Antibody Fv variants against an archaeal 4Fe-4S domain-containing protein

The site on this target mixes helices with loops, and its hydrophobic side chains are interspersed with polar and charged groups. A binder must cover the nonpolar surface without stranding hydrogen-bonding groups that water would otherwise satisfy. The target is a 4Fe-4S domain-containing protein, or possibly one domain of it, from a Candidatus Bathyarchaeota archaeon, and the binder is an antibody Fv. All structures and binding effects described here are computed, not measured.

Target sequence: MSGSVEGFRVEISRGRCLKDPTKVMIEAFYPEGFGDSVEMLALILPPLKARYSRQNRCTTIINEGRLIGVYSDGRILFCAKDMDEIRSILKYVRNLLEEASRLVREKGPPRVEDVEAYGRISVFKLYDYLPKTNCGLCGYSTCIAFATKVLQGEAKLKDCSLLSIYEWKHLVIKLEKDFNTTILKSLGWFA

Starting design: VH: EVQLVESGGGLVQPGGSLRLSCSASGFILEYQAIHWVRQVPGKGLVWISFTLQVLGYTAYADSVRGRFIISRDNAKNTLYLEMNNLRGEDTAVYYCARKNDDRSDWGQGTLVTVSS VL: DIQLTQSPDSLAVSLGERATINCKSSQSLSLSDVGVNLLNWYQQRPGQPPRLLIHWASRRISGVPDRFSGSGFGTDFTLTITSLQAEDVAIYYCQQSSSTSGTFGQGTKLEIK

Numbering is sequential along each chain, with no antibody scheme applied. Binder residues are marked heavy or light, and all others belong to the target. Each variant is built on and compared with the incumbent, the best design so far.

The first variant has leucine in place of heavy Tyr57, which packs on Leu137, and methionine in place of heavy Asp101, which hydrogen-bonds to Tyr127 and Asn134. Once these mutations are made, the binder is predicted to grip the target far more loosely. No reliable complex emerges. Methionine cannot reproduce the carboxylate's hydrogen bonds, a plausible cause, although the lost tyrosine ring may also matter.

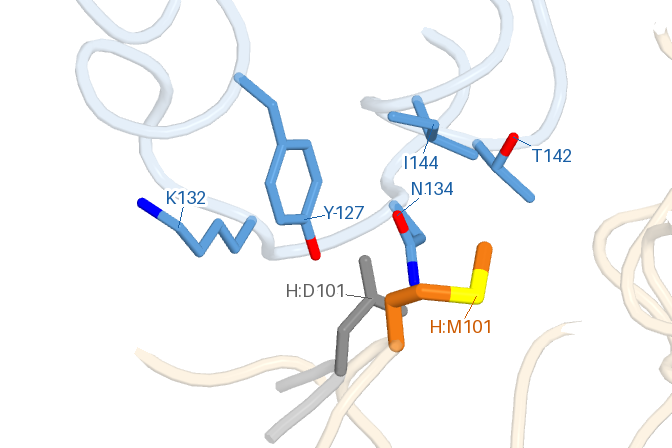
Methionine in place of heavy Asp101 near Tyr127, Lys132 and Asn134, with the old side chain gray, the new one orange and target residues blue. Here and below, any dashes link polar atoms that lie close in one sampled model; a bond that most other predictions lack is treated as absent in the text.

The next variant puts tyrosine in place of heavy Leu55, glutamate in place of heavy Asp101 and isoleucine in place of light Ser97. Leu55 lies against Leu137, Ser161 and Leu162, Asp101 bonds to Tyr127 and Asn134, and Ser97 grazes Thr142. Carrying these mutations, the binder is predicted to be about as strong as the incumbent. Heavy Tyr55 adds contact with Ile165 and a hydrogen bond to the Ser161 backbone. Heavy Glu101 keeps the Tyr127 bond, loses the Asn134 bond and engages Lys132, while light Ile97 packs on Thr142 and bonds through its backbone to Ser141. Gains and losses may cancel.

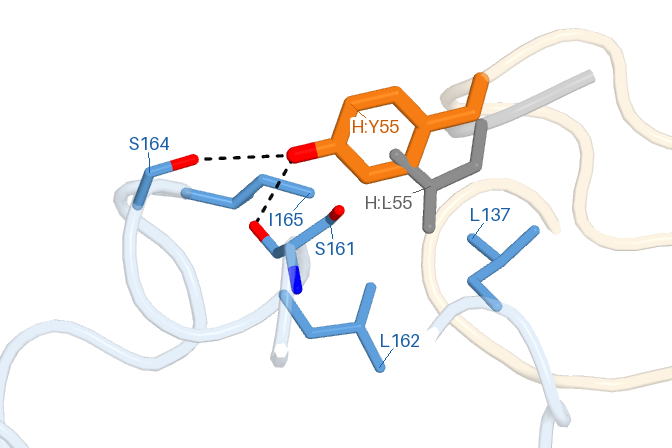
Tyrosine in place of heavy Leu55, with Leu137, Ser161, Leu162 and Ile165.

Phenylalanine in place of heavy Leu52, which touches Cys135 and Leu162, is paired with proline in place of light Leu38, which brushes Thr142 and Ile144. One would expect this variant to bind far more weakly than the incumbent. Its position on the target is uncertain. The ring may crowd the interface, or proline may distort light CDR1.

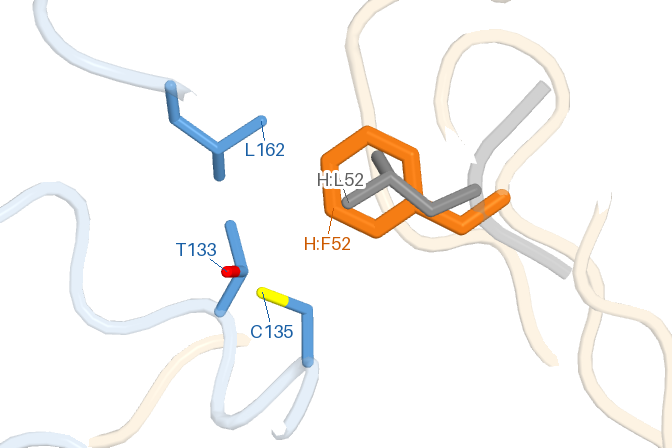
Phenylalanine in place of heavy Leu52, with Thr133, Cys135 and Leu162.

Phenylalanine in place of heavy Leu52 is then combined with serine in place of heavy Asp101 and alanine in place of light Asp33. These aspartates hydrogen-bond to the target, the heavy one to Tyr127 and Asn134 and the light one to Gln152. Together the mutations push predicted binding sharply downward. Without a dependable complex, crowding by the ring cannot be distinguished from loss of the polar contacts.

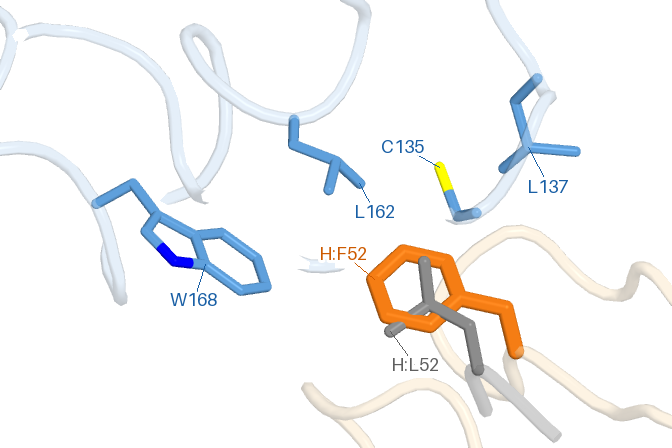
Phenylalanine in place of heavy Leu52, with Cys135, Leu137, Leu162 and Trp168.

A single mutation follows, phenylalanine in place of heavy Leu55, whose neighbors are Leu137, Ser161 and Leu162. It is expected to improve binding, and the variant becomes the incumbent. The ring meets the same residues and probably covers this largely nonpolar patch more fully. Tyrosine brought no net gain here, but it came with other mutations, so its hydroxyl is not necessarily responsible.

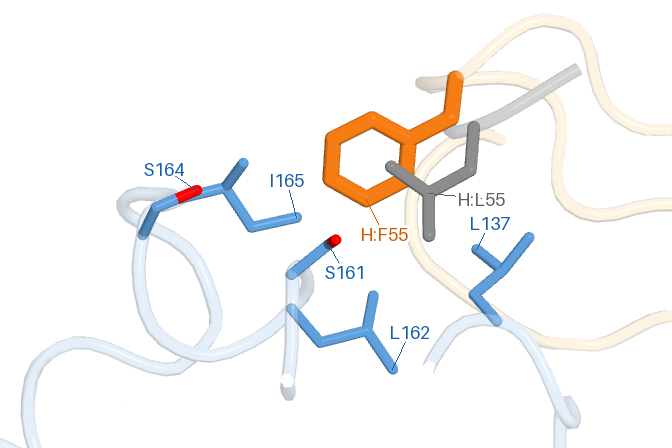
Phenylalanine in place of heavy Leu55, with Leu137, Ser161, Leu162 and Ile165.

Alanine in place of light Leu38 shortens a side chain that only skims Thr142 and Ile144. With this mutation made, the modelled grip is looser than the incumbent's. Alanine has no steady contact, and light Asp33 trades its Gln152 hydrogen bond for a salt bridge with Lys149. Heavy Asp102 gains a salt bridge with Lys132, and heavy Tyr31 a backbone bond to Trp168. These additions apparently fail to offset the loss of nonpolar bulk.

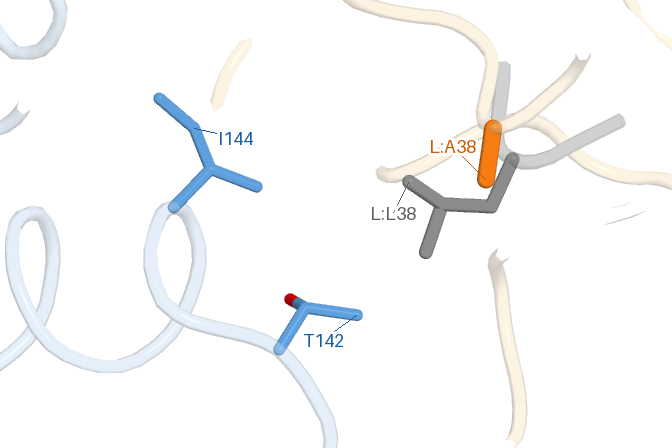
Alanine in place of light Leu38, with Thr142 and Ile144.

In light CDR3, alanine in place of Ser98 accompanies arginine in place of Gly102. The serine's backbone bonds to Ser141, and the glycine makes no lasting contact. Carrying both, the Fv is probably a weaker binder than the incumbent. Yet the Ser141 bond survives, the arginine bonds to the Asn134 backbone, and light Leu31 and Leu38 gain packing on Ile144 and Thr142, respectively. The contacts do not explain the decline, though the loop may need glycine's flexibility.

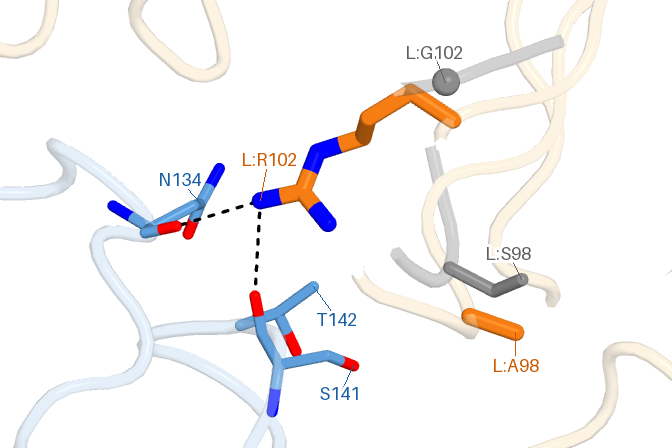
Alanine in place of light Ser98 and arginine in place of light Gly102, with Asn134, Ser141 and Thr142.

Another variant has isoleucine in place of light Leu31, which rests on Ala145, and arginine in place of light Ser99, which just reaches Ser141. One would expect it to bind more weakly than the incumbent. The isoleucine adds contact with Ile144, and neighboring light residues gain packing, but the arginine finds no stable partner and light Asp33 loses its Gln152 bond. An unpaired charge or a shifted loop could be responsible.

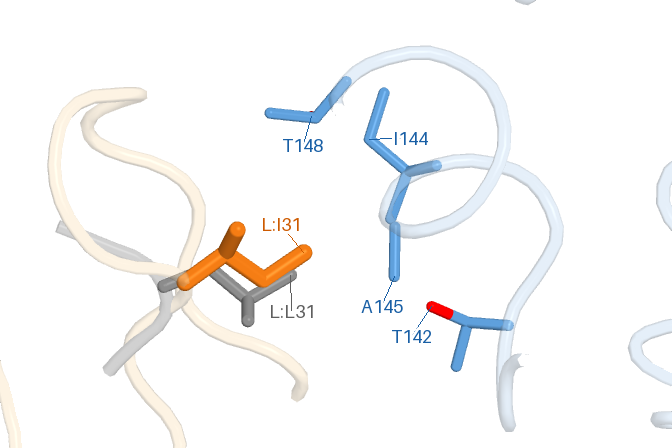
Isoleucine in place of light Leu31, with Thr142, Ile144, Ala145 and Thr148.

Leucine in place of heavy Phe50, glutamate in place of heavy Asp101 and tyrosine in place of light Asp33 are tested together. Phe50 packs on Cys135, Asp101 engages Tyr127, Lys132 and Asn134, and Asp33 meets Thr148 and Gln152. The combination moves predicted binding essentially nowhere. The leucine still reaches Cys135, and the glutamate retains Lys132 and Asn134 but loses Tyr127. The tyrosine gives up the Gln152 bond and packs on Leu48, Val123 and Thr148, possibly an even exchange.

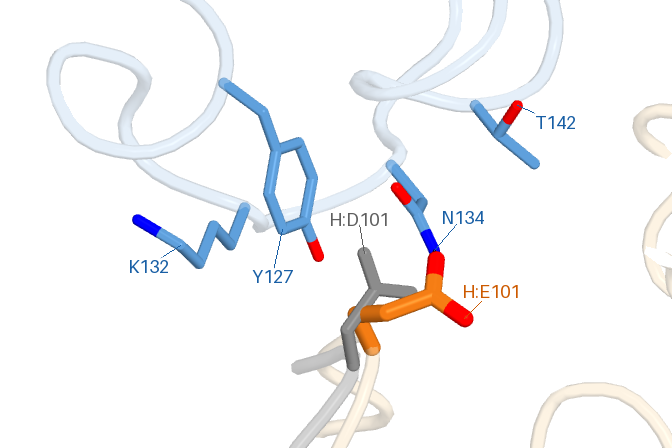
Glutamate in place of heavy Asp101, with Tyr127, Lys132, Asn134 and Thr142.

Glutamate in place of heavy Asp101 is next made alone, lengthening the side chain that bonds to Tyr127 and Asn134. It is expected to leave binding about as it is. The Asn134 bond and a backbone-to-backbone bond with Lys132 persist, while contact with Tyr127 disappears. Either acid appears to serve, even without the full set of original bonds.

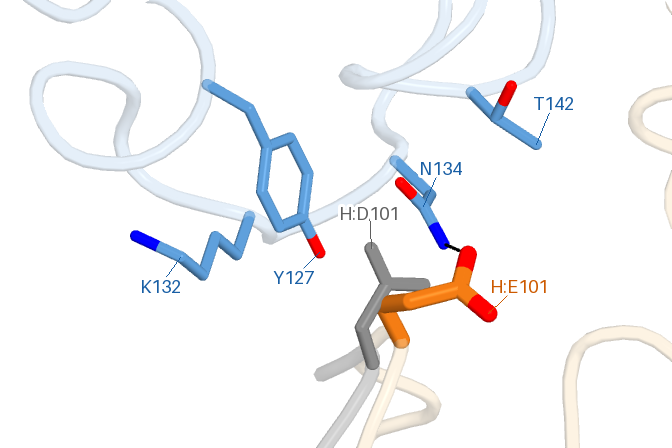
Glutamate alone in place of heavy Asp101, with Tyr127, Lys132, Asn134 and Thr142.

Phenylalanine in place of heavy Leu52, beside Cys135 and Leu162, now accompanies threonine in place of light Asp33, beside Thr148 and Gln152. Once both are introduced, the predicted grip is far looser, and no credible complex forms. Every variant with this phenylalanine fares similarly despite different accompanying mutations. That suggests too little room for a ring, although the mutation is never tested alone.

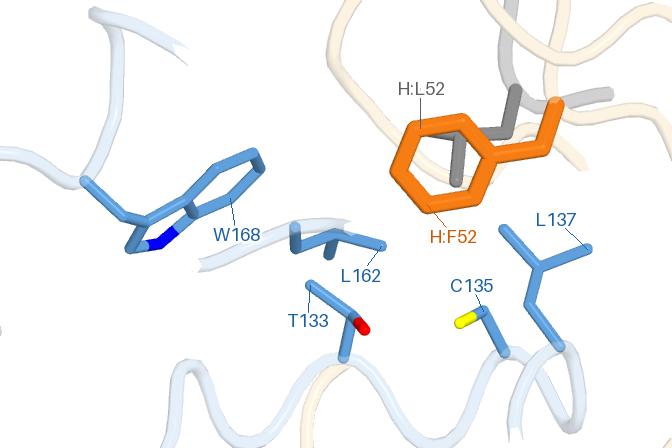
Phenylalanine in place of heavy Leu52, with Thr133, Cys135, Leu137, Leu162 and Trp168.

Isoleucine in place of heavy Gln32, which grazes Glu167 and Trp168, is paired with glutamine in place of light Trp56, which lies against Phe124, Tyr127 and Ile144. With these mutations, the Fv is probably a far weaker binder. The model gives no trustworthy placement. Removing a broad indole from a hydrophobic helical surface is the likelier cause, but the isoleucine may contribute.

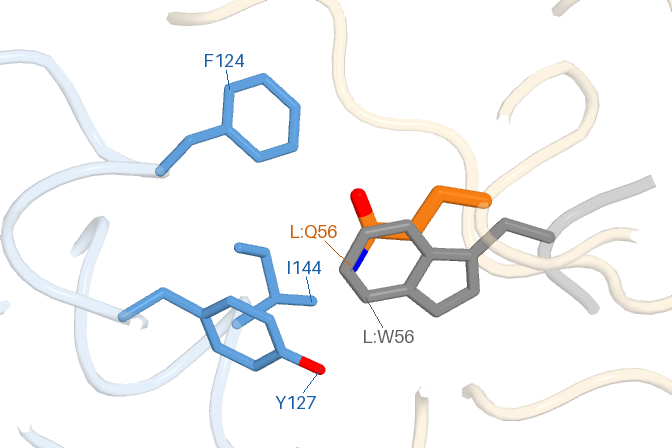
Glutamine in place of light Trp56, with Phe124, Tyr127 and Ile144.

In heavy CDR1, tyrosine in place of Gln32 accompanies methionine in place of Ala33. The glutamine is at the edge of Glu167 and Trp168, and the alanine packs on Thr133. One would expect this variant to bind more tightly, and it becomes the incumbent. The tyrosine hydrogen-bonds to Glu167 and packs on both it and Trp168. The methionine reaches Cys135, which heavy Phe50 no longer touches. Fuller coverage of these loops probably helps, though neither mutation can be credited separately.

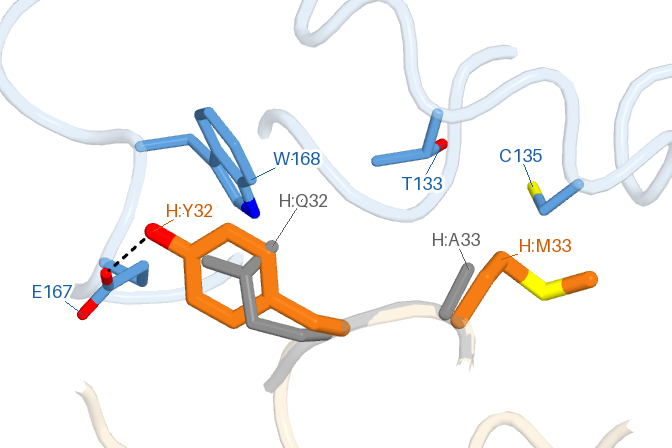
Tyrosine in place of heavy Gln32 and methionine in place of heavy Ala33, with Thr133, Cys135, Glu167 and Trp168.

A further variant has methionine in place of heavy Asn100, which contacts Lys132 and Thr133, and phenylalanine in place of light Leu38, which now packs on Thr142. The pair pushes predicted binding upward and is carried forward. The methionine only skims Pro131, Lys132 and Trp168, whereas the phenylalanine covers Thr142 and Ile144. A benefit from the ring would fit the decline seen with alanine there, but the two mutations are not separated.

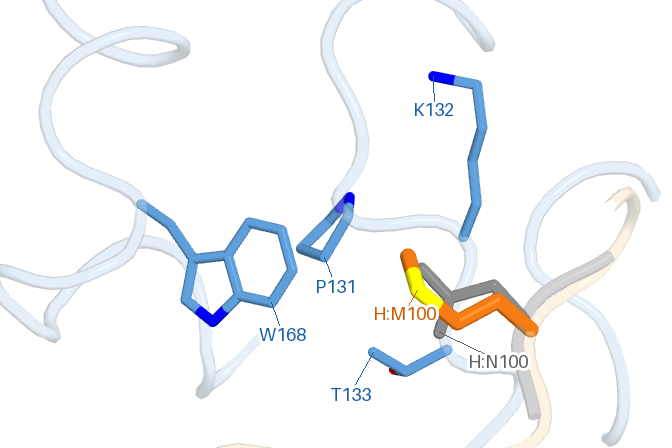
Methionine in place of heavy Asn100, with Pro131, Lys132, Thr133 and Trp168.

Valine in place of heavy Gln53, arginine in place of heavy Tyr57 and leucine in place of light Asp33 come next. Gln53 has no steady contact, Tyr57 packs on Leu137, and Asp33 touches Thr148 and bonds to Gln152. The set is expected to improve binding and gives a new incumbent. The arginine bonds to the Cys135 backbone and lies along Gly136 and Leu137, while heavy Leu52 also gains contact with Leu137. The valine stays clear of the target and the new leucine makes only glancing contact, so the arginine is the most evident candidate for the gain.

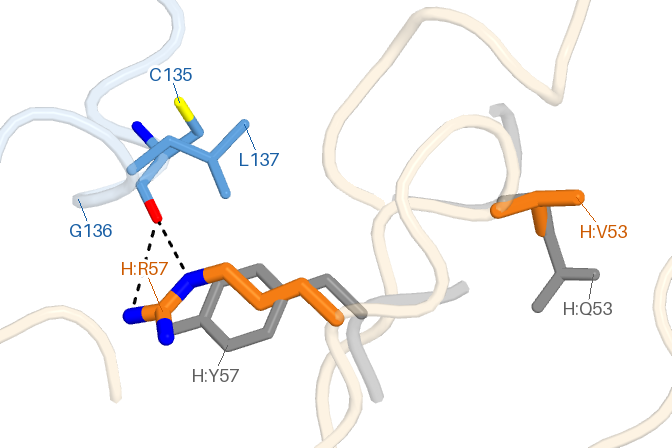
Arginine in place of heavy Tyr57 and valine in place of heavy Gln53, with Cys135, Gly136 and Leu137.

Tyrosine in place of heavy Arg57 restores the original residue beside the Cys135 loop, and glutamine in place of heavy Met100 alters the position skimming Pro131, Lys132 and Trp168. Once these mutations are made, the binder is predicted to grip more loosely. The glutamine bonds to the Pro131 backbone and packs on Lys132, but the tyrosine touches only Leu137, and heavy Leu52 loses that residue. This supports a role for the arginine, although the glutamine may carry its own cost.

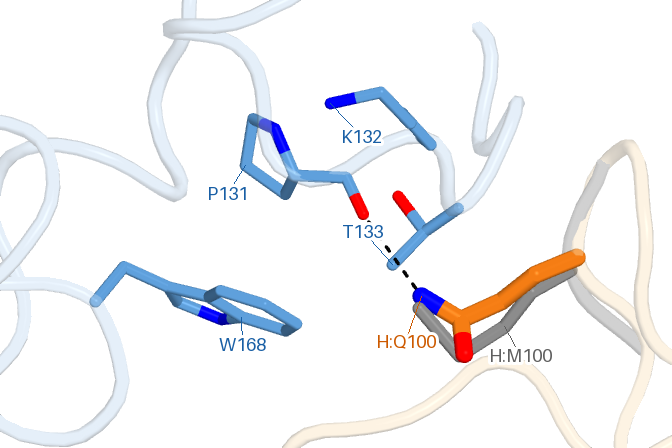
Glutamine in place of heavy Met100, with Pro131, Lys132, Thr133 and Trp168.

The best design overall differs from the start by heavy Tyr32, Met33, Val53, Phe55, Arg57 and Met100, and light Leu33 and Phe38. Its interface is modelled with confidence, and its predicted binding is far stronger than that of the starting design.

Final design: VH: EVQLVESGGGLVQPGGSLRLSCSASGFILEYYMIHWVRQVPGKGLVWISFTLVVFGRTAYADSVRGRFIISRDNAKNTLYLEMNNLRGEDTAVYYCARKMDDRSDWGQGTLVTVSS VL: DIQLTQSPDSLAVSLGERATINCKSSQSLSLSLVGVNFLNWYQQRPGQPPRLLIHWASRRISGVPDRFSGSGFGTDFTLTITSLQAEDVAIYYCQQSSSTSGTFGQGTKLEIK

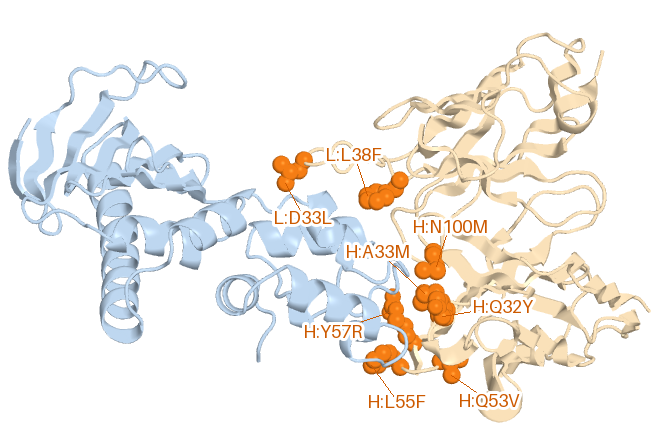
The whole final complex, with the target pale blue, the binder pale orange and side chains that differ from the start as orange spheres.

The predictions favor broad nonpolar coverage with well-placed hydrogen bonds. On the target's helices, they favor light Trp56 against Phe124, Tyr127 and Ile144, and phenylalanine at light 38 over Thr142 and Ile144, supported by light Leu31, Val34 and Val36. The patch around Leu137, Leu162 and Ile165 suits phenylalanine at heavy 55, the only gain traced to a single mutation. The Cys135 loop suits leucine at heavy 52, methionine at heavy 33 and a long hydrogen-bond donor, arginine, at heavy 57. Tyrosines at heavy 31 and 32 cover Ile165, Glu167 and Trp168, and either acid serves at heavy 101 near Tyr127 and Asn134. The bond from light 33 to Gln152 appears dispensable.

The predictions disfavor alanine at light 38. Less certainly, because these mutations occur only in combinations, they argue against phenylalanine at heavy 52, proline at light 38, loss of light Trp56 or the acid at heavy 101, and arginine at light 99 or 102.